Substitutions in a nanobody against an LVIVD repeat protein

The target is an LVIVD repeat-containing protein from Marinoscillum, and the binder is a 112-residue nanobody.

Target sequence: MRVLISSLLMAGSLLIGCTDSFEPDFEQESVMGFKPIYADGDQQLALESARAIELAGKIYAYQNLLFVNEVGKGVHIFDNTDPKNPTNLRFLSIPGNNDVAIKKGVMYADSYNDLLALEVTQDTVLLLKRIESVMGFSEEYPFENNSYFECVDPEKGKVVGWERTELEKPKCYRP

Starting nanobody: EVQLVESGGGLVQAGGSLRLSCVASGITFSGHTTAWYRQPPGNERDWVATIKDGYKIYADSVKGRFTVSRDNAKNTLYLQMNSLEPEDTATYYCWDGESKIWGQGTLVTVSS

This is the structural model for those sequences.
Amino acid sequence: MRVLISSLLMAGSLLIGCTDSFEPDFEQESVMGFKPIYADGDQQLALESARAIELAGKIYAYQNLLFVNEVGKGVHIFDNTDPKNPTNLRFLSIPGNNDVAIKKGVMYADSYNDLLALEVTQDTVLLLKRIESVMGFSEEYPFENNSYFECVDPEKGKVVGWERTELEKPKCYRP
Amino acid sequence: EVQLVESGGGLVQAGGSLRLSCVASGITFSGHTTAWYRQPPGNERDWVATIKDGYKIYADSVKGRFTVSRDNAKNTLYLQMNSLEPEDTATYYCWDGESKIWGQGTLVTVSS
């Protein structure tokens, strides 16, 4: 595929080195890149029973609670009153969510490209306000330049996040 | 280049202990949410433990036996595994929640 040729300031290749940084190589059997995470089409904003973490994102600590992001899907809520034994209490389902913060008792959360203001009680969640199209999330390609990614399949739903993993013969690349 | 590299896996008898390490390069763990996952042979990946700053949470199946810790000066995430059981046999993966990258994994085999 490549090789050989040209400028050899590149990548420590032995005799035939050239830089791979300018042209993607789609013939690689395996390369680190990004895999899209798709929305659950039935997911709704709701306070649900506790469930196991599947793909943990950011943790946000507030008073005696920990909020652990389930990438693209909402937050697990833990009671952390005893830091040696935190207890999984509930799951707050927020479609397309990757971050939360709490200020003056109001939770602010992204949902795709929107910003939500939420009132969360022990039993319910209430949407106080939605400000549309204020976040910069891309559904078309990962945030990192010069990355391989598994091409988005529009039949699988909206992309709610990206997971870096080993890909087999990826066909997509973000310069 | 951003990489997470796990080490410390191997063969151990049931009841034994192992300590896994994950060294990051190209990113800094400080302030990040980082985690351990495991994939038993022929099964899906399971979450094991997550740490951010001093906050730690564990899967029920490992509570009391595993301890996650992190040394930010060494940019290294650790998993201390005690009282190992054959059901702990898996490839263990390091995960950084900010950059959303996986390590390549380290195999732990627990023999009865």

The site consists of target strands and loops, including Ile53 to Ile59, a hydrophobic patch around Leu66, Val68 and Phe78, and the strand from Gly161 to Thr165. Numbering is sequential along each chain and follows no antibody scheme.

All structures and binding outcomes here are computed predictions, and none comes from an experiment. Each variant makes one substitution in the reference, meaning the best nanobody so far.

1. Q: Gly97 in CDR3 only grazes target Ala56. If the binder carried G97Q, would its predicted binding get stronger?

A: No, it would stay about the same, so Gly97 remains. Glutamine lies against target Gly57 and Lys58, but binder Thr33 loses its hydrogen bond to the target Ile59 backbone, which may cancel the gain.

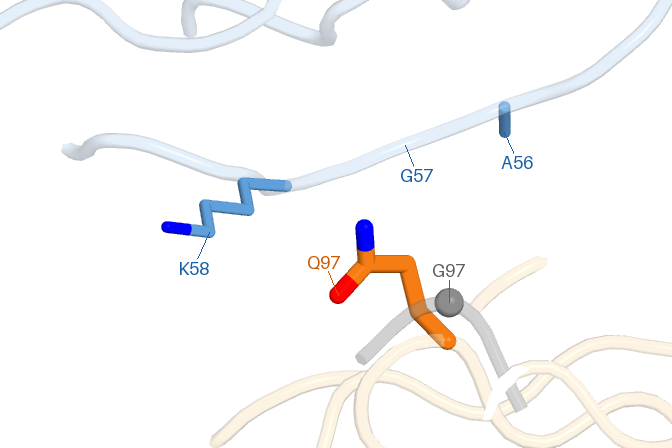
G97Q beside target Ala56, Gly57 and Lys58, with the old residue gray, the new one orange and target residues blue. Each close-up shows one of several predicted models, with close polar atoms joined by dashes; only those that persist from model to model count as bonds in the text.

2. Q: Thr50 in CDR2 rests against target Ile59. Would you keep the T50A variant or drop it?

A: Either way, predicted binding hardly shifts, and the reference stands. Alanine makes no lasting contact, suggesting that the threonine's packing contributes little.

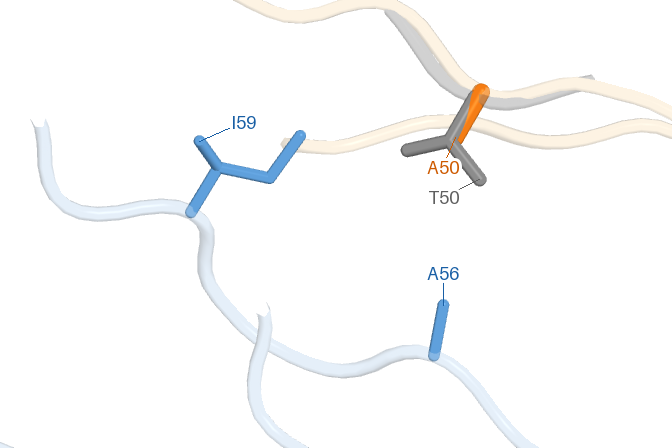
T50A with target Ala56 and Ile59.

3. Q: Ile57 in CDR2 sits against target Val68, Phe78 and Pro86. With I57W, would the modelled binder hold on more firmly?

A: No, far less firmly, and the variant is discarded. It cannot be placed reliably on the target, probably because tryptophan is too bulky for this hydrophobic patch.

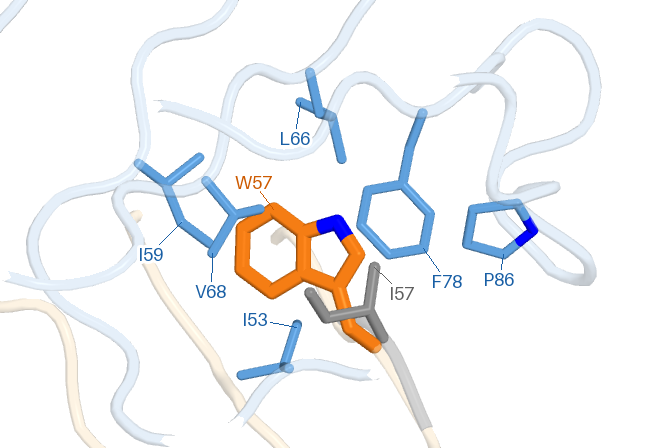
I57W overlaid on the reference pose, near target Val68, Phe78 and Pro86.

4. Q: Thr33 in CDR1 touches target Gly57, Lys58 and Ile59 and hydrogen-bonds to the Ile59 backbone. Would one expect T33V to bind less well than the reference?

A: No, comparable binding is expected, and Thr33 stays. Valine keeps only the Lys58 contact, and binder Lys52 also loses its bond to target Ile59. Binder Trp95 gains packing with target Ala56, and binder Ser99 a backbone hydrogen bond with target Arg164. These gains, along with valine's threonine-like shape, may compensate.

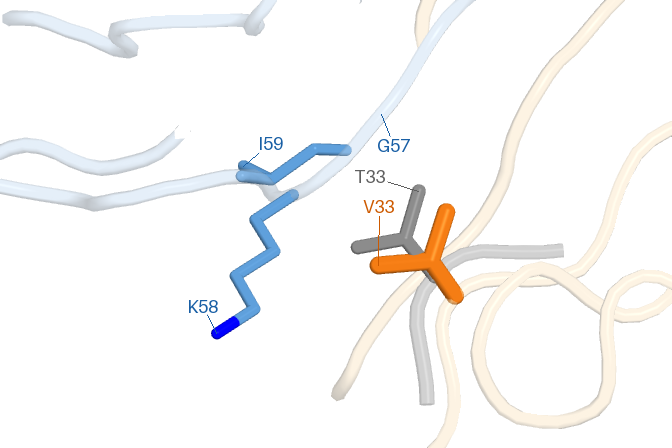
T33V with target Gly57, Lys58 and Ile59.

5. Q: Ser99 in CDR3 brushes target Phe143. If the binder carried S99G, would predicted binding strengthen?

A: No, it would be much the same, so serine remains. Glycine just reaches target Arg164, and neither residue seems to supply much of the interface.

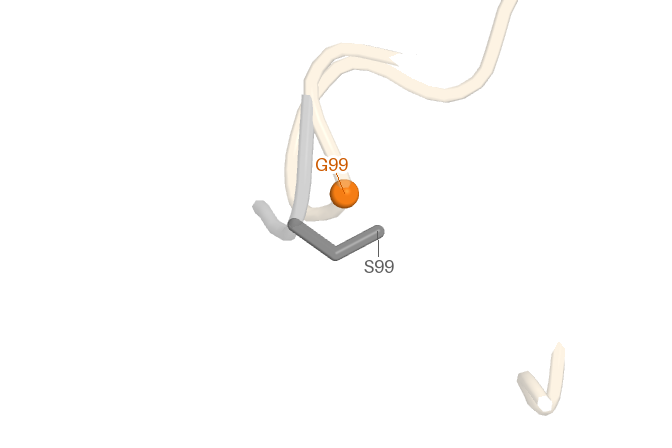
S99G, with no target residue close enough to draw.

6. Q: Lys56 in CDR2 has a glancing contact with target Pro86. Would you keep K56T or drop it?

A: It makes little difference to predicted binding, and the reference is unchanged. Threonine only skims target Pro83 and Pro86, as fits a peripheral position.

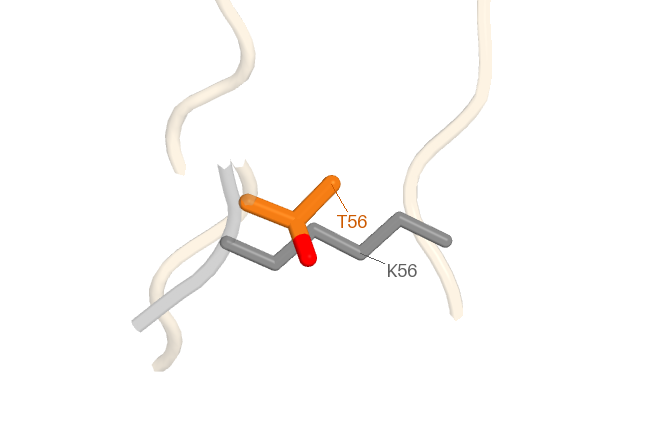
K56T, with no target residue within drawing range.

7. Q: Tyr55 in CDR2 lies against target Ala61 and Leu66. Given Y55K, would the modelled binder grip more firmly?

A: No, much less firmly, so tyrosine stays. No dependable binding arrangement emerges, likely because a flexible, charged side chain replaces an aromatic ring on a nonpolar surface.

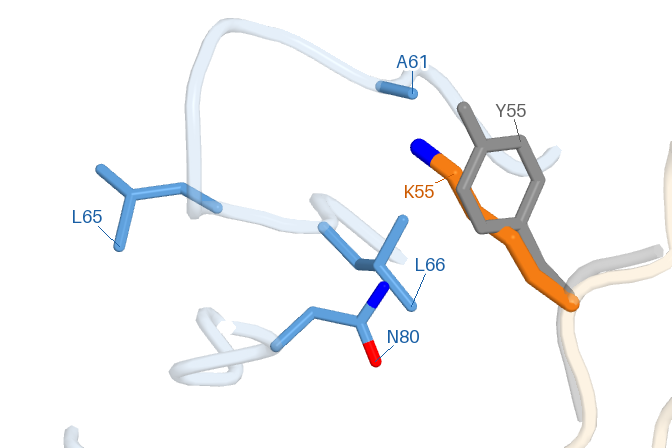
Y55K overlaid on the reference pose, near target Ala61, Leu65, Leu66 and Asn80.

8. Q: Binder Ile57 contacts target Val68, Phe78 and Pro86. Would one expect I57R to bind less well than the reference?

A: Yes, far weaker binding is expected, and the variant is dropped. Its position on the target is uncertain. Burying arginine's charge among hydrophobic residues is plausibly too costly.

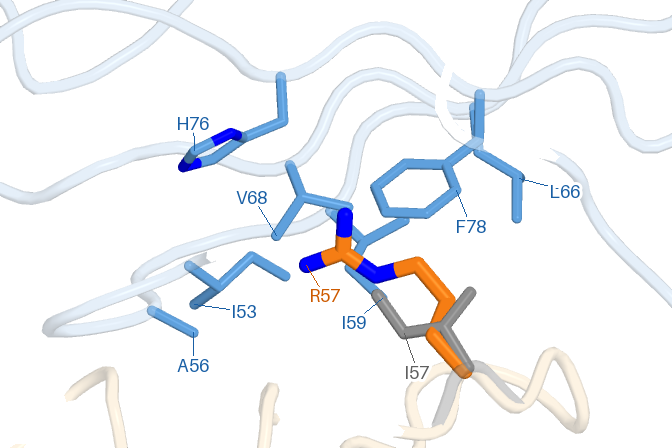
I57R overlaid on the reference pose, near target Leu66, Val68 and Phe78.

9. Q: Binder Gly97 is in faint contact with target Ala56. If the binder carried G97A, would predicted binding get stronger?

A: Yes, much stronger, and this variant becomes the reference. Alanine settles against target Gly57, while binder Ile101 picks up target Met32. The methyl group probably fills a small gap and may also stiffen CDR3.

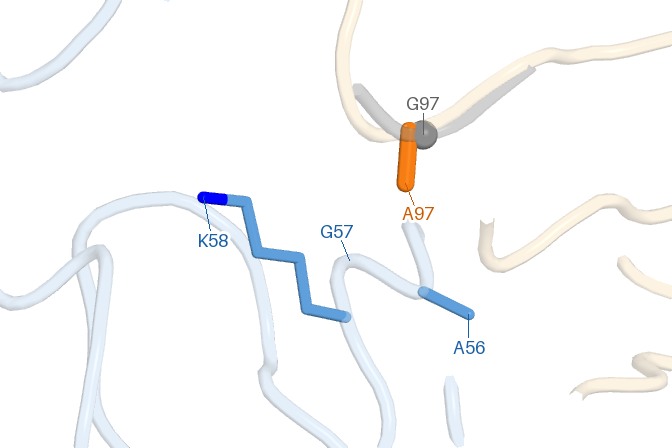
G97A with target Ala56, Gly57 and Lys58.

10. Q: Glu98 in CDR3 leans on target Lys58. Would you keep E98D or drop it?

A: Keep it; predicted binding improves, making it the new reference. Aspartate still meets Lys58. Binder Tyr37 gains a hydrogen bond to the target Glu54 backbone, and binder Lys100 regains its starting contact with target Val71. Meanwhile, binder Thr33 and Ile101 lose target Gly57 and Met32, respectively. The shorter acid may let the binder seat better while keeping a negative charge beside the lysine.

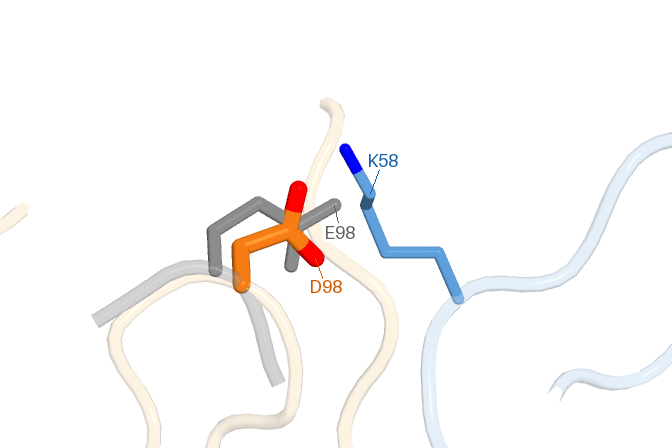
E98D with target Lys58.

11. Q: Lys52 in CDR2 touches target Ile59 and hydrogen-bonds to its backbone. With K52Y, would the modelled binder hold on more firmly?

A: No, far less firmly, so lysine stays. Tyrosine touches Ile59 without the bond, and binder Lys100 loses target Val71, although binder Ile101 recovers target Met32. The same bond disappears harmlessly in T33V, so the ring's bulk or the lost charge may also matter.

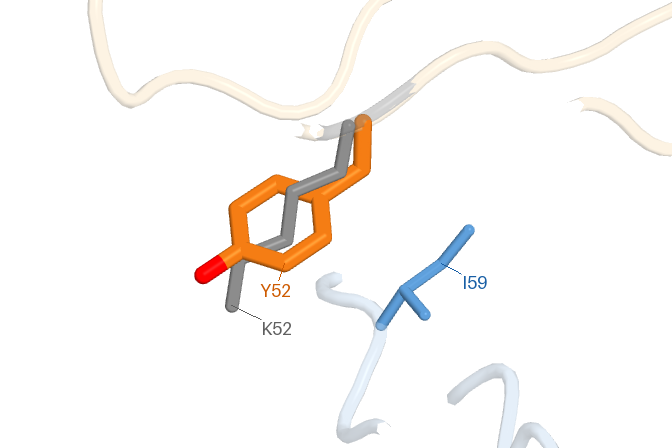
K52Y with target Ile59.

12. Q: Gly31 in CDR1 has no consistent target contact. Would one expect G31K to bind less well than the reference?

A: No, similar binding is expected, and glycine remains. Lysine does not engage the target either and probably faces solvent.

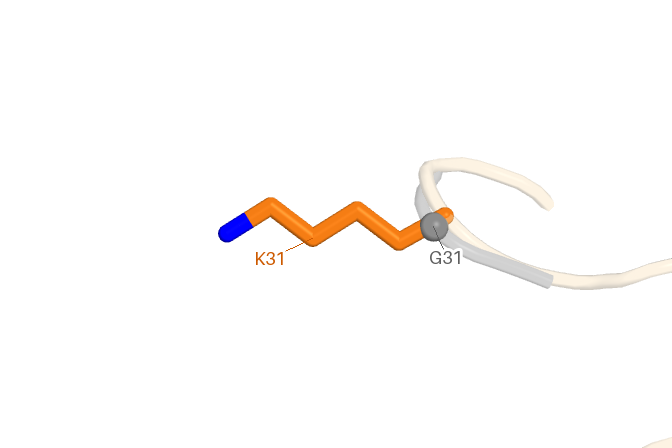
G31K, with no target residue near enough to show.

13. Q: Lys100 in CDR3 touches target Val71 and shares a backbone-to-backbone hydrogen bond with target Arg164. If the binder carried K100W, would predicted binding strengthen?

A: Yes, it would, and the variant takes over as the reference. Tryptophan keeps both interactions and adds target Asn98, Gly161 and Trp162. Its broad ring appears to cover surface that lysine leaves unused.

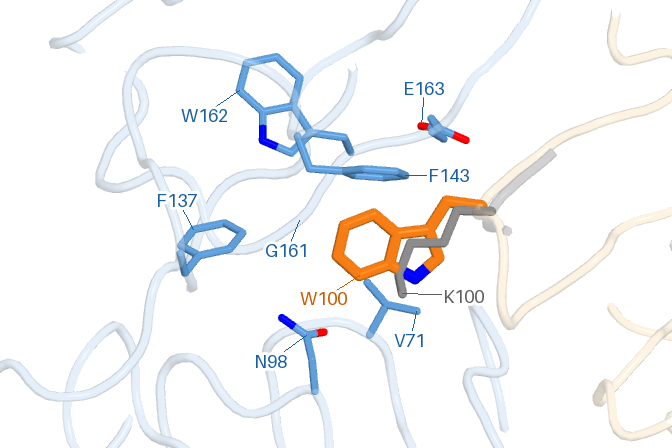
K100W with target Val71, Asn98, Gly161 and Trp162.

14. Q: Binder Ile57 nestles against target Val68, Phe78 and Pro86. Would you keep I57F or drop it?

A: Drop it; predicted binding suffers badly. No trustworthy pose is found. Taken with tryptophan and arginine, this suggests that the patch limits size and shape, even for a hydrophobic side chain.

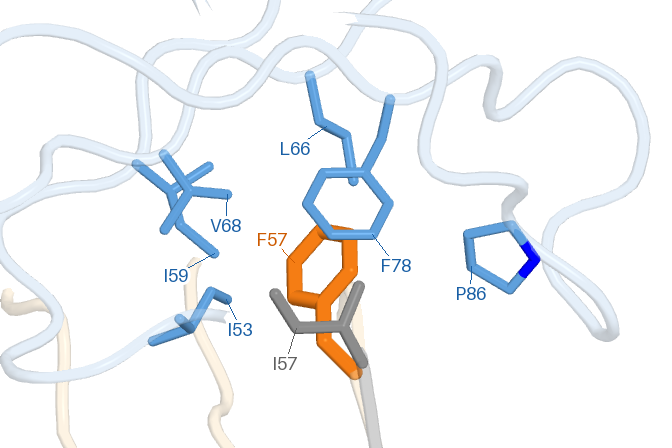
I57F overlaid on the reference pose, near target Val68, Phe78 and Pro86.

15. Q: Binder Thr33 now touches target Lys58 and Ile59, bonding to the latter's backbone. Given T33S, would the modelled binder grip more firmly?

A: No, much less firmly, so threonine is retained. Serine has no stable contact and the binder shifts, its Tyr37 losing target Leu55 and its Ile57 losing target Val68 and Pro86. Since valine is tolerated in the starting design, the branched shape seems more important than the hydroxyl.

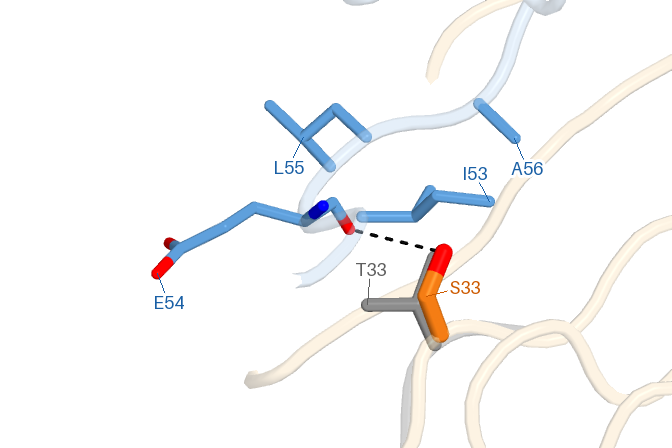
T33S, with the reference laid onto the variant's pose, near target Ile53, Glu54, Leu55 and Ala56.

16. Q: Binder Ala97 rests on target Gly57. Would one expect A97K to bind less well than the reference?

A: Yes, far weaker binding is expected, and alanine stays. The variant has no reliable placement. Glutamine earlier roughly matches glycine here, so length may be only part of the problem, and repulsion from target Lys58 could add to it.

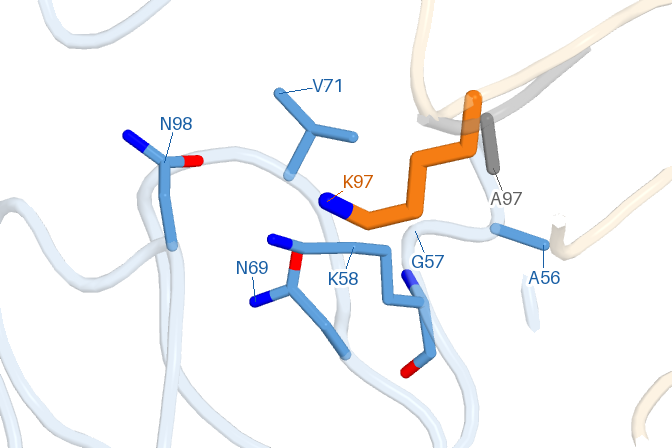
A97K overlaid on the reference pose, near target Ala56, Gly57 and Lys58.

17. Q: Binder Thr33 lies against target Lys58 and Ile59 and bonds to the Ile59 backbone. With T33H, would the modelled binder hold on more firmly?

A: No, far less firmly, and the reference stands. The complex cannot be modelled with confidence, perhaps because histidine's ring does not fit so close to the target strand.

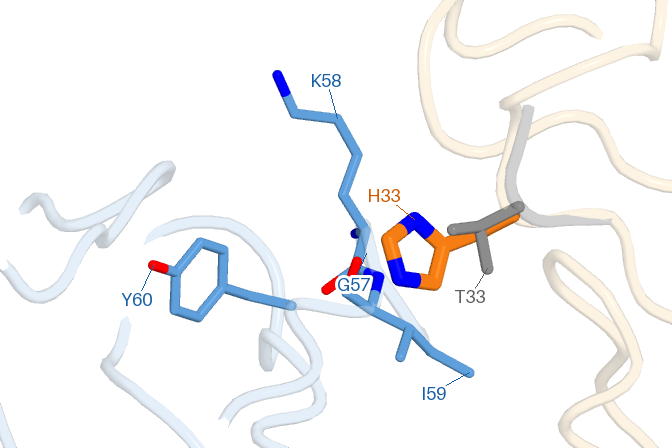
T33H overlaid on the reference pose, near target Gly57, Lys58, Ile59 and Tyr60.

The best design overall carries G97A, E98D and K100W, all in CDR3. It is predicted to bind far better than the starting nanobody, with a confidently modelled interface.

Final nanobody: EVQLVESGGGLVQAGGSLRLSCVASGITFSGHTTAWYRQPPGNERDWVATIKDGYKIYADSVKGRFTVSRDNAKNTLYLQMNSLEPEDTATYYCWDADSWIWGQGTLVTVSS

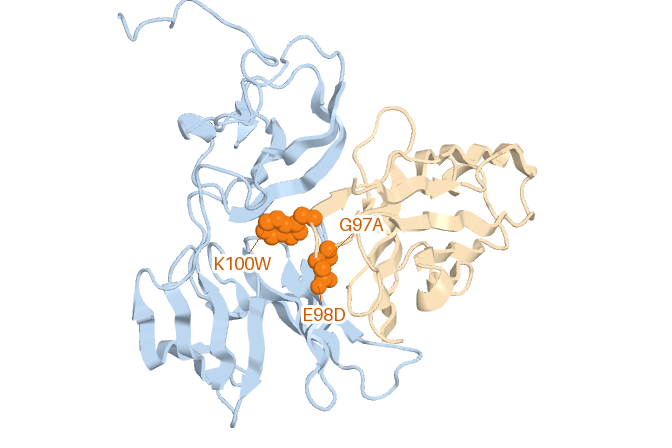
The final complex, with the target pale blue, the binder pale orange and the substituted side chains as orange spheres.

The predictions favor a binder that fits closely along target Ile53 to Ile59, with binder Thr33, Tyr37, Lys52 and Trp95 hydrogen-bonding to that backbone. Here they prefer a small branched residue at binder position 33, lysine over tyrosine at 52, alanine at 97 and aspartate over glutamate at 98. The target's hydrophobic patch suits the binder's aromatic Tyr55 and aliphatic Ile57, while the surface around target Val71 and Trp162 rewards a large ring at binder position 100. Binder Trp47, Ile101 and Trp102 add contacts but, like Tyr37 and Trp95, are never varied.

The predictions disfavor larger residues at binder position 57, lysine at 55 or 97, and serine or histidine at 33. The substitutions tried at 31, 50, 56 and 99 make little difference.